Mutating a nanobody against a NifX family protein

The target was a predicted Fe-Mo cluster-binding protein of the NifX family, from Butyrivibrio: MKNGAYRVAIASTDNHHVDQHFGRAESFLIVDVDSDGNYEEIEQRFVIPVCEGGYHNGEKLKKGAEGLLDCNFVLAAKIGNGARAELEERGIFAFEIPGRVDESLKKLDSLIKLLDEMNSSAQVSK

The starting binder was a nanobody: EVQLVESGGGVVQPGGSLRLSCAASGFDFDFDLSYWYRQAAGIERELIAAIAGPGLRRYVDSVKGRFTISRDNSENTMYLQMNSLRAEDTGLYYCARLDLSSDEPITIDNAIWGQGTLVTVSS

Modelled complex:
């Protein structure tokens, strides 16, 4: 159980930019982000793209999501609603935050911290 | 042209309900991160509910259990269902959206805001 730490799968061609559509990505950069927002690159995970020939099917979407079960979040340049839904069924939340990996991870961390503050006890009596 | 238009505000007695809508127009805006804020007179805007992706919903404790945020991407519309309304819920309710694909930081100042819809809870 991680105290504010999480794992992110990043759809990237060069491991420096979030530049791929989730369904066409051939690999993901896997990173661990600690509670301070610093990150460590863990591996490049190679996959069979779930959207081949401009379409995808439910079985490929499920396999793609199952390959990322250790991840909490996905970053991609684009992601279709079907793929997003399959990931969310498994507790994996995807965001379209293209750009430099370091900048996109900062945006994700800011989003996560904002959402966690709404659950925080700072202004909350219960 | 990008616009957010809130609707559904009005006058309601304590214990009543209202459903607010936030319709986007001008392009197919990505609703990855959307918020409802409210502002009572003399107070800064208070973030009260957020929705990120189809499944992440968050509420401040003062509205938890009474308000429900939802989003219908096919209608390009976000909703706030407000039940068990109280006098302290009176205020101007704004929706806001962040385009997570833009190169701007994630801050309130970088959100696209509507003009607000007034909710008055009074007997």
């Amino acid at each position: 159980m991680k105290n504010g730490a999480y794992r992110v799968a990043i759809a990237s061609t060069d491991n420096h930019h979030v530049d791929q559509h989730f369904g066409r990505a051939e690999s993901f950069l896997i990173v661990d982000v600690d509670s301070d927002g610093n990150y460590e690159e863990i591996e490049q995970r190679f996959v069979i793209p779930v959207c081949e020939g401009g379409y995808h099917n439910g079985e490929k979407l499920k396999k793609g999501a199952e390959g990322l079960l250790d991840c909490n979040f996905v970053l991609a340049a684009k992601i279709g609603n079907g793929a997003r839904a399959e990931l969310e069924e498994r507790g994996i939340f995807a965001f379209e935050i293209p750009g430099r990996v370091d900048e996109s991870l900062k945006k994700l961390d800011s989003l996560i911290k904002l959402l966690d503050e709404m659950n925080s006890s700072a202004q909350v009596s219960k | 042209e990008v616009q957010l238009v809130e609707s559904g505000g009005g006058v309601v007695q304590p214990g009543g309900s209202l459903r607010l809508s936030c319709a986007a127009s001008g392009f197919d805006f990505d609703f990855d991160l959307s918020y409802w804020y409210r502002q009572a007179a003399g107070i800064e805007r208070e973030l009260i509910a957020a929705i990120a992706g189809p499944g992440l919903r968050r509420y401040v404790d003062s509205v938890k259990g009474r308000f429900t945020i939802s989003r219908d991407n096919s209608e390009n519309t976000m909703y706030l269902q407000m039940n068990s309304l109280r006098a302290e819920d009176t205020g101007l309710y704004y929706c806001a959206r962040l385009d997570l694909s833009s190169d701007e930081p994630i801050t309130i100042d970088n959100a696209i805001w509507g003009q607000g819809t007034l909710v008055t809870v009074s007997s």

The site included a target strand running from Phe93 to Glu96. The target's helical residues Asn81, Arg84 and Glu88 offered polar groups, while its helix spanning Lys107 to Asn119 carried several leucines and a methionine.

All structures and binding changes here were computed, and none was checked by experiment. Numbering is sequential along each chain, with no antibody scheme, and residues belong to the binder unless assigned to the target.

The first mutant changed Leu33 to Asp in CDR1, the first binding loop. The starting design had no reliable placement on the target, so the leucine's contacts were unknown. As a result of the mutation, predicted affinity fell. The mutant could not be placed either, leaving no contacts to explain the loss, and the start remained the running best.

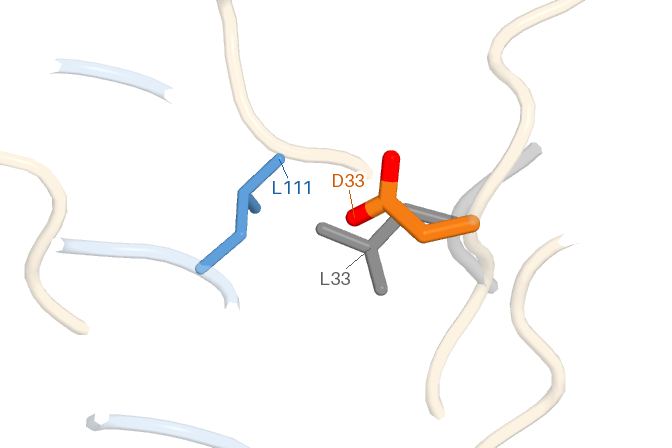
Leu33 to Asp near target Leu111, with the old side chain gray, the new one orange and the target blue. Only one of the repeated predictions is pictured each time, with dashes for its possible hydrogen bonds; the discussion ignores those that don't recur across predictions.

Next came Gly53 to Ser in CDR2, again with no known contacts beforehand. It would seem that this left predicted affinity higher, and the mutant became the running best. A credible complex appeared, with Ser53 hydrogen bonding to target Glu88. The small hydroxyl probably gave the loop an anchor that glycine could not supply.

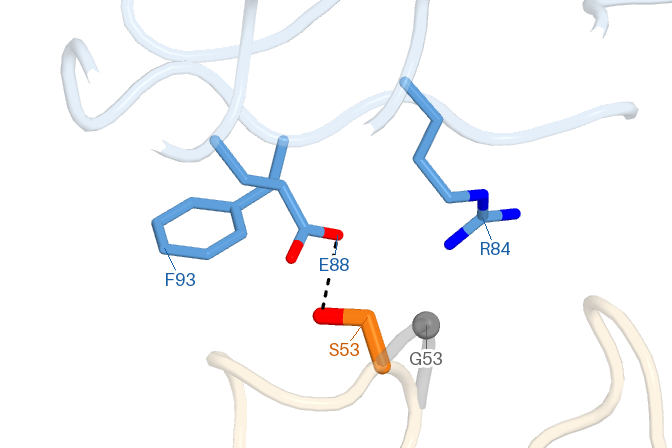
Gly53 to Ser beside target Arg84, Glu88 and Phe93.

Phe31 to Tyr, Pro54 to Gly, Gly55 to Thr and Ile108 to Ala came together. In CDR1, Phe31 had rested against target Ile79, Arg84 and Glu96. Pro54 had grazed target Glu88, the Gly55 backbone had bonded to it, and Ile108 in CDR3 had no lasting contact. Modelled in complex with the target, this mutant was seemingly a stronger binder, and all four mutations were kept.

Tyr31 hydrogen bonded to target Asn81 while staying against Arg84. Target Glu88 now bonded to the Gly54 and Thr55 backbones and the threonine hydroxyl. Ser53 gained bonds to target Arg84 and the Ala94 backbone, plus contact with Phe93, although Leu56 left target Phe95. Replacing proline frees a backbone NH, which may have helped the loop cup the carboxylate, but no single mutation can take the credit.

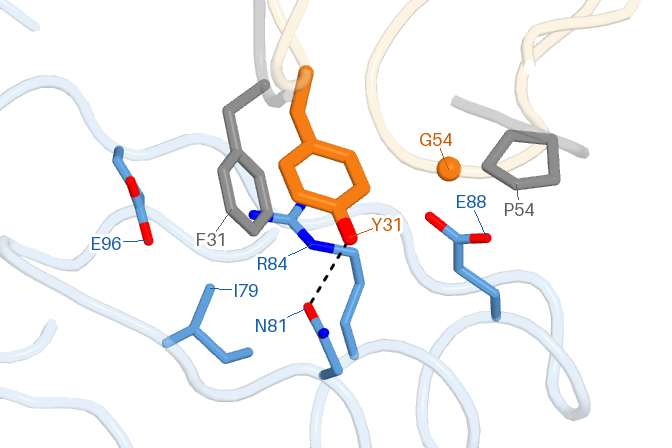
Phe31 to Tyr and Pro54 to Gly with target Ile79, Asn81, Arg84, Glu88 and Glu96.

Another mutant combined Tyr31 to Trp with three CDR2 changes: Ala52 to Val, Arg58 to Asn and Tyr59 to Phe. Tyr31 had bonded to target Asn81, Ala52 had sat on target Phe95, Arg58 had lain along target Leu115 and Met118, and Tyr59 had brushed target Met118 and Asn119. Per the model, binding moved sharply downward relative to the running best. No dependable complex emerged, so crowding at position 52 and lost reach at 58 are only possibilities.

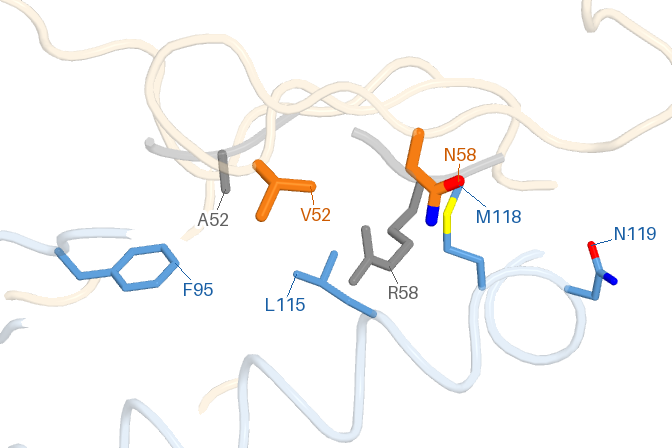
Arg58 to Asn and Ala52 to Val with target Phe95, Leu115, Met118 and Asn119.

In CDR3, Ser101 to Ala, Glu104 to Gln, Pro105 to Glu and Ile106 to Val were tried at once. Ser101 had skimmed target Lys107 and Ile106 had leaned on target Ser110, while the other two had no regular partner. As a result of these mutations, predicted affinity was gained, giving a new running best.

Ala101 met target Pro98, the Gln104 backbone bonded to target Lys107, and Val106 touched both that lysine and target Ser110. Leu100 also settled against the lysine, and framework Leu47 against target Leu114. The loop probably fitted the helix more closely, though the individual contributions were not separated.

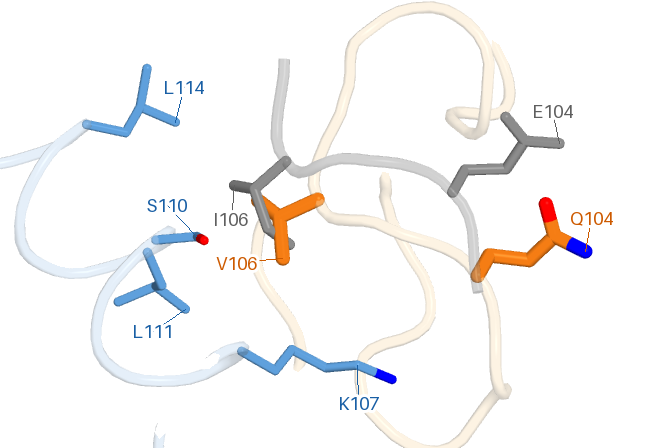
Ile106 to Val and Glu104 to Gln with target Lys107, Ser110, Leu111 and Leu114.

Ser53 to Gly, Leu56 to Gln, Leu100 to Thr and Gln104 to Ala followed. Ser53 had bonded to target Arg84, Glu88 and Ala94. Leu56 had covered target Phe93 and Leu115, and Leu100 target Phe95, Ile97, Lys107 and Leu111. The backbones at 100 and 104 had held that lysine. It would seem that the set left computed affinity far lower. The binder could not be placed reliably, plausibly because it had shed both a hydroxyl anchor and hydrophobic surface.

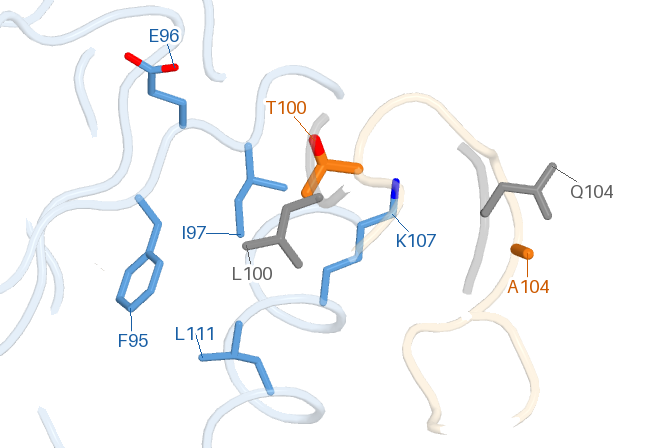
Leu100 to Thr and Gln104 to Ala with target Phe95, Ile97, Lys107 and Leu111.

Asp28 to Thr altered a CDR1 residue with no persistent target contact. The modelled mutant was seemingly about as strong a binder as the running best, and was not kept. Thr28 found no partner either. The Leu100 packing and Gln104 bond at target Lys107 disappeared, suggesting that these were dispensable.

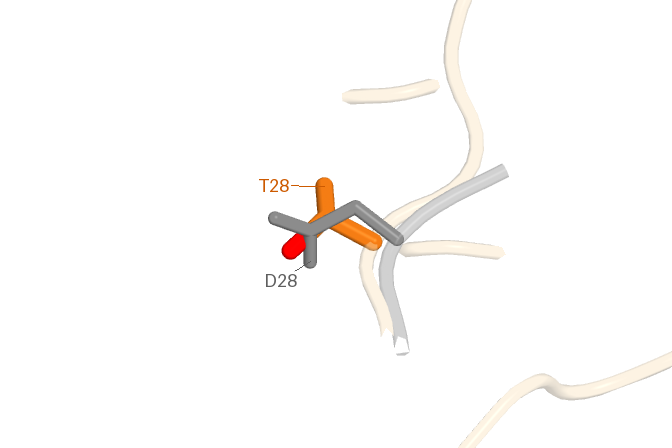
Asp28 to Thr, with no target residue close enough to draw.

Tyr31 to Thr was paired with Arg58 to Tyr. Tyr31 had engaged target Asn81 and Arg84, and Arg58 target Leu115 and Met118. Per the model, binding moved steeply downward. Without a trustworthy complex, the contacts could not show which mutation was responsible.

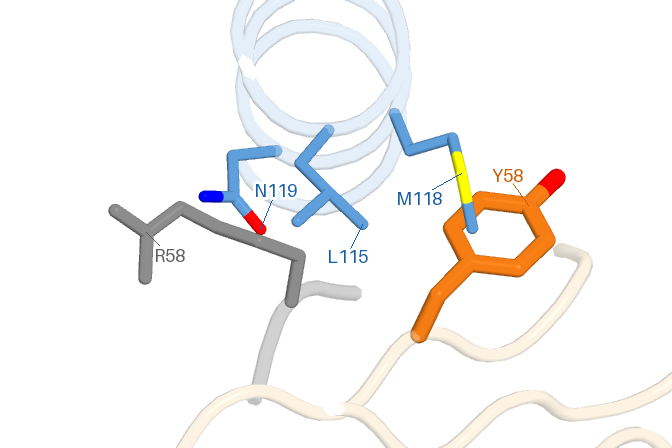
Arg58 to Tyr with target Leu115, Met118 and Asn119.

Thr55 to Ile changed a residue that had held target Glu88 through both backbone and side chain. As a result, much predicted affinity was lost. Isoleucine lay against target Glu88 and Phe93 but made neither hydrogen bond. Val106 gained target Leu111, and the same target Lys107 contacts vanished as with Asp28 to Thr. Since losing those had cost little, the likelier cause was a greasy side chain beside a carboxylate deprived of partners.

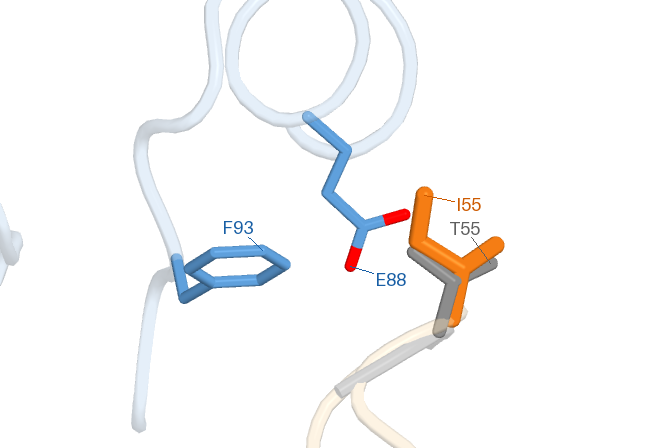
Thr55 to Ile with target Glu88 and Phe93.

Tyr31 to Thr and Arg58 to Tyr returned alongside Leu33 to Tyr and Gln104 to Tyr. Besides the contacts at 31 and 58, these involved Leu33's contact with target Leu111 and Gln104's backbone bond to target Lys107. It would seem that they left predicted affinity far below the running best. No reliable placement emerged to explain it, and the added tyrosines evidently did not rescue the pair.

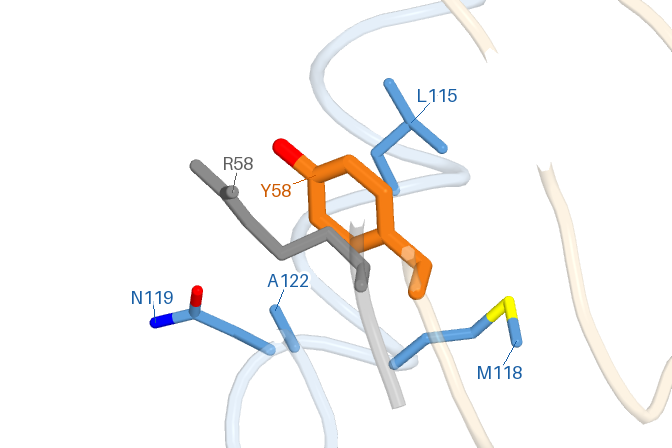
Arg58 to Tyr with target Leu115, Met118, Asn119 and Ala122.

Ser53 to Glu came with Gln104 to Tyr. The serine had nestled against target Phe93 and Phe95 while bonding to Arg84, Glu88 and Ala94, and Gln104 had reached target Lys107. The modelled mutant was seemingly a much weaker binder, with no credible complex. A longer, negative side chain at 53 may have been both cramped and repelled by target Glu88, though the tyrosine could share the blame.

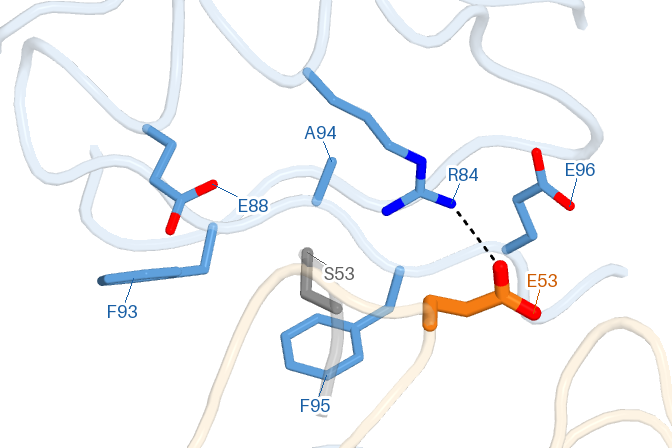
Ser53 to Glu with target Arg84, Glu88 and the strand from Phe93 to Glu96.

Gly54 to Lys and Arg58 to Tyr altered residues that had bonded to target Glu88 and lain on target Leu115 and Met118, respectively. Per the model, binding moved far downward. Tyr58 kept both contacts and added target Asn119, but Lys54 only grazed target Glu88, and Ser53 lost target Arg84, Phe93 and Ala94. This suggested that the loop needed glycine's flexibility, although the tyrosine was not cleared.

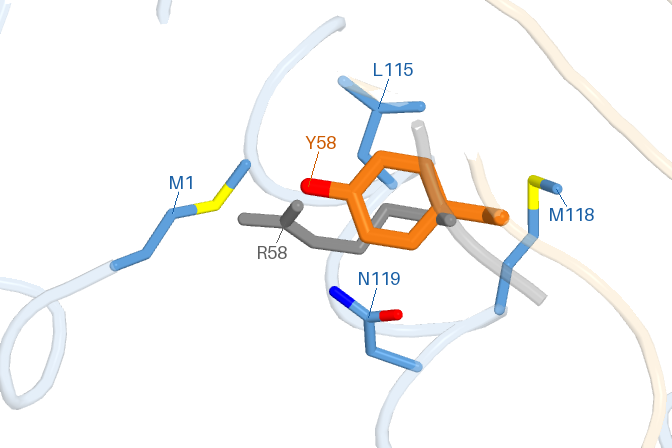
Arg58 to Tyr with target Met1, Leu115, Met118 and Asn119.

Then came Tyr31 to Arg, Gly54 to Glu, Arg58 to Val and Tyr59 to Lys. The first two positions had bonded to target Asn81 and Glu88, and the others had faced the helix around target Met118. As a result of these mutations, predicted affinity dropped heavily, and the binder shifted. Arg31 met target Glu96 but approached the like charge of target Lys78. Glu54 and Lys59 had no lasting partners, Val58 merely brushed target Leu115, and Ser53 lost the same contacts as before. Repulsion and a disturbed CDR2 probably both contributed.

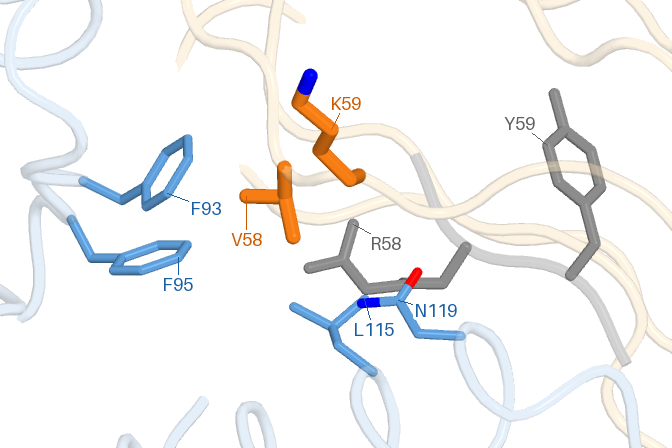
Arg58 to Val and Tyr59 to Lys with target Phe93, Phe95, Leu115 and Asn119, the old binder overlaid on the new placement.

Tyr31 to Phe, Thr55 to Gly and Ala101 to Ser restored starting residues, accompanied by Gly54 to Glu. Tyr31 had bonded to target Asn81, Gly54 and Thr55 to target Glu88, and Ala101 had touched target Pro98. It would seem that this left computed affinity much lower. Those contacts all disappeared, as did Ser53's with target Arg84 and Phe93. Phe31 rested on target Arg84 and Glu96, and Tyr35 replaced Leu47 on target Leu114, but such packing apparently could not offset the missing hydrogen bonds.

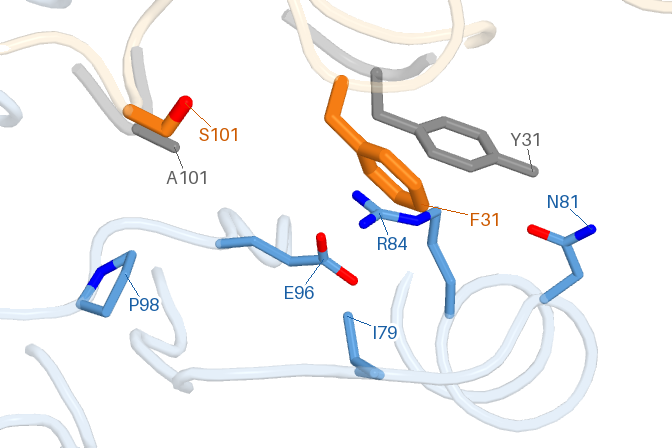
Tyr31 to Phe and Ala101 to Ser with target Ile79, Asn81, Arg84, Glu96 and Pro98.

Ser53 to Ile, Gly54 to Tyr, Leu56 to Trp and Ala101 to Lys enlarged four residues. The first two had held target Glu88, Leu56 had covered target Phe93 and Leu115, and Ala101 had met target Pro98. The modelled mutant was seemingly a far weaker binder. Yet Tyr54 bonded to target Asn81, Trp56 spread over target Phe73, Phe93, Phe95, Leu111 and Leu115, and Lys101 formed a salt bridge with target Glu96. Ile53 kept only target Phe95, so the loss of the original bonds at 53 and 54 probably outweighed these additions.

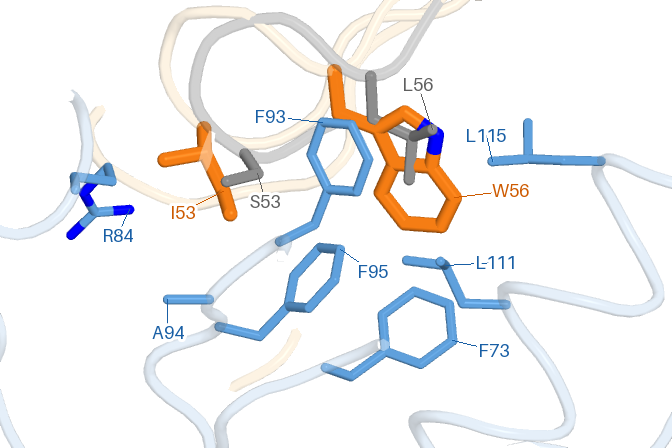
Ser53 to Ile and Leu56 to Trp with target Phe73, Arg84, Phe93, Phe95, Leu111 and Leu115.

Ala50 to Ile, Ser53 to Leu, Leu56 to Phe and Gln104 to Trp were also combined. Ala50 in CDR2 had touched target Met118, Ser53 and Leu56 had sat on the target strand, and Gln104 had bonded to target Lys107. Per the model, binding moved sharply downward. The mutant had no dependable placement, so crowding and the missing serine hydroxyl remained plausible guesses.

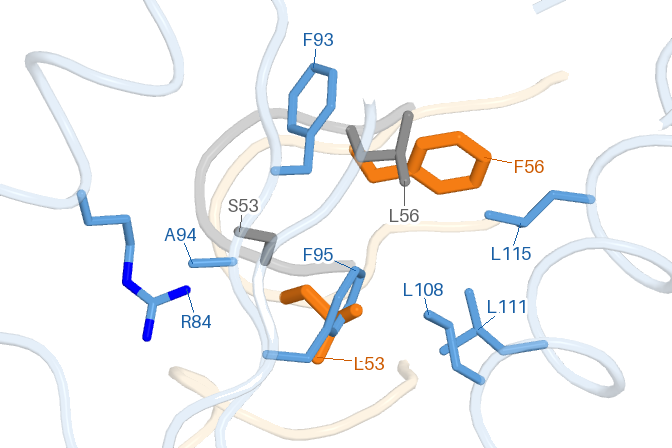
Ser53 to Leu and Leu56 to Phe with target Arg84, Phe93, Phe95, Leu111 and Leu115, the mutant overlaid on the earlier placement.

Asp28 to Thr reappeared with Ala111 to Gly in CDR3, neither position having had a regular target partner. As a result, predicted affinity was gained, and both mutations were kept. Neither new residue made lasting contact, though Val106 reached target Leu111. Since Thr28 alone had changed little, glycine may have let CDR3 settle, by itself or together with the threonine. The contacts did not fully explain the gain, as several rejected mutants had made the same one.

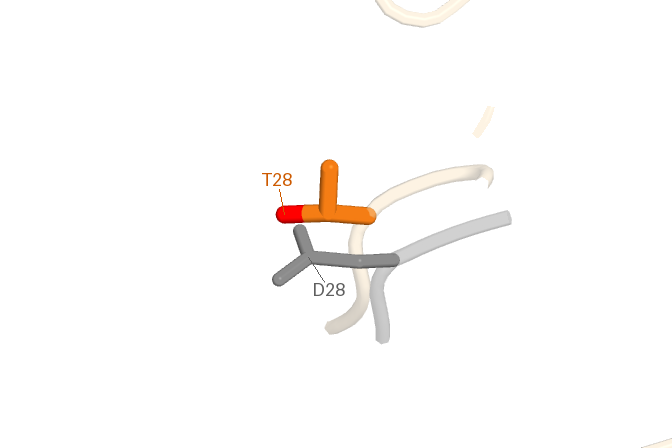
Asp28 to Thr, with no target residue near enough to show.

That mutant was the overall best, predicted to bind far better than the start: EVQLVESGGGVVQPGGSLRLSCAASGFTFDYDLSYWYRQAAGIERELIAAIASGTLRRYVDSVKGRFTISRDNSENTMYLQMNSLRAEDTGLYYCARLDLASDQEVTADNGIWGQGTLVTVSS

It carried Thr28, Tyr31, Ser53, Gly54, Thr55, Ala101, Gln104, Glu105, Val106, Ala108 and Gly111 in place of the starting residues.

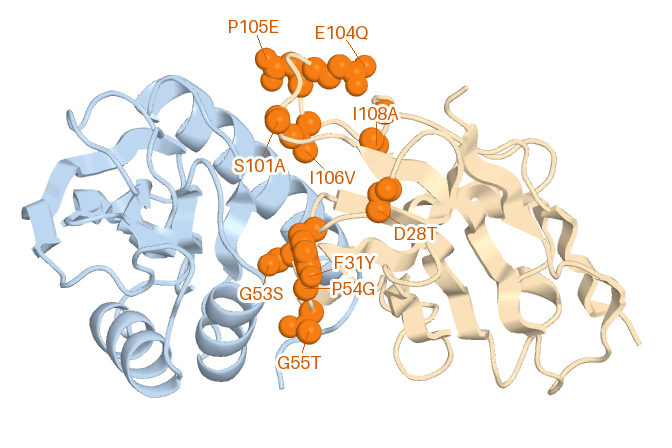
The final complex, with the target pale blue, the binder pale orange and side chains that differ from the start as orange spheres.

Above all, the predictions favored a compact, polar CDR2 turn, with Ser53, Gly54 and Thr55 hydrogen bonding to target Glu88 and the serine also holding target Arg84 and Ala94. Beside it they favored an aromatic ring with a hydroxyl at 31, for target Arg84 and Asn81. The target's hydrophobic strand and helix were covered by small Ala50 and Ala52, aliphatic Leu33, Leu47, Leu56, Leu100 and Val106, and the long chain of Arg58, while the CDR3 backbone held target Lys107. Those preferences are less certain, since most of these positions changed only in groups. The predictions argued against bulk or charge at 53 and 54, a greasy side chain at 55, and extra packing bought at the expense of the hydrogen bonds around target Glu88.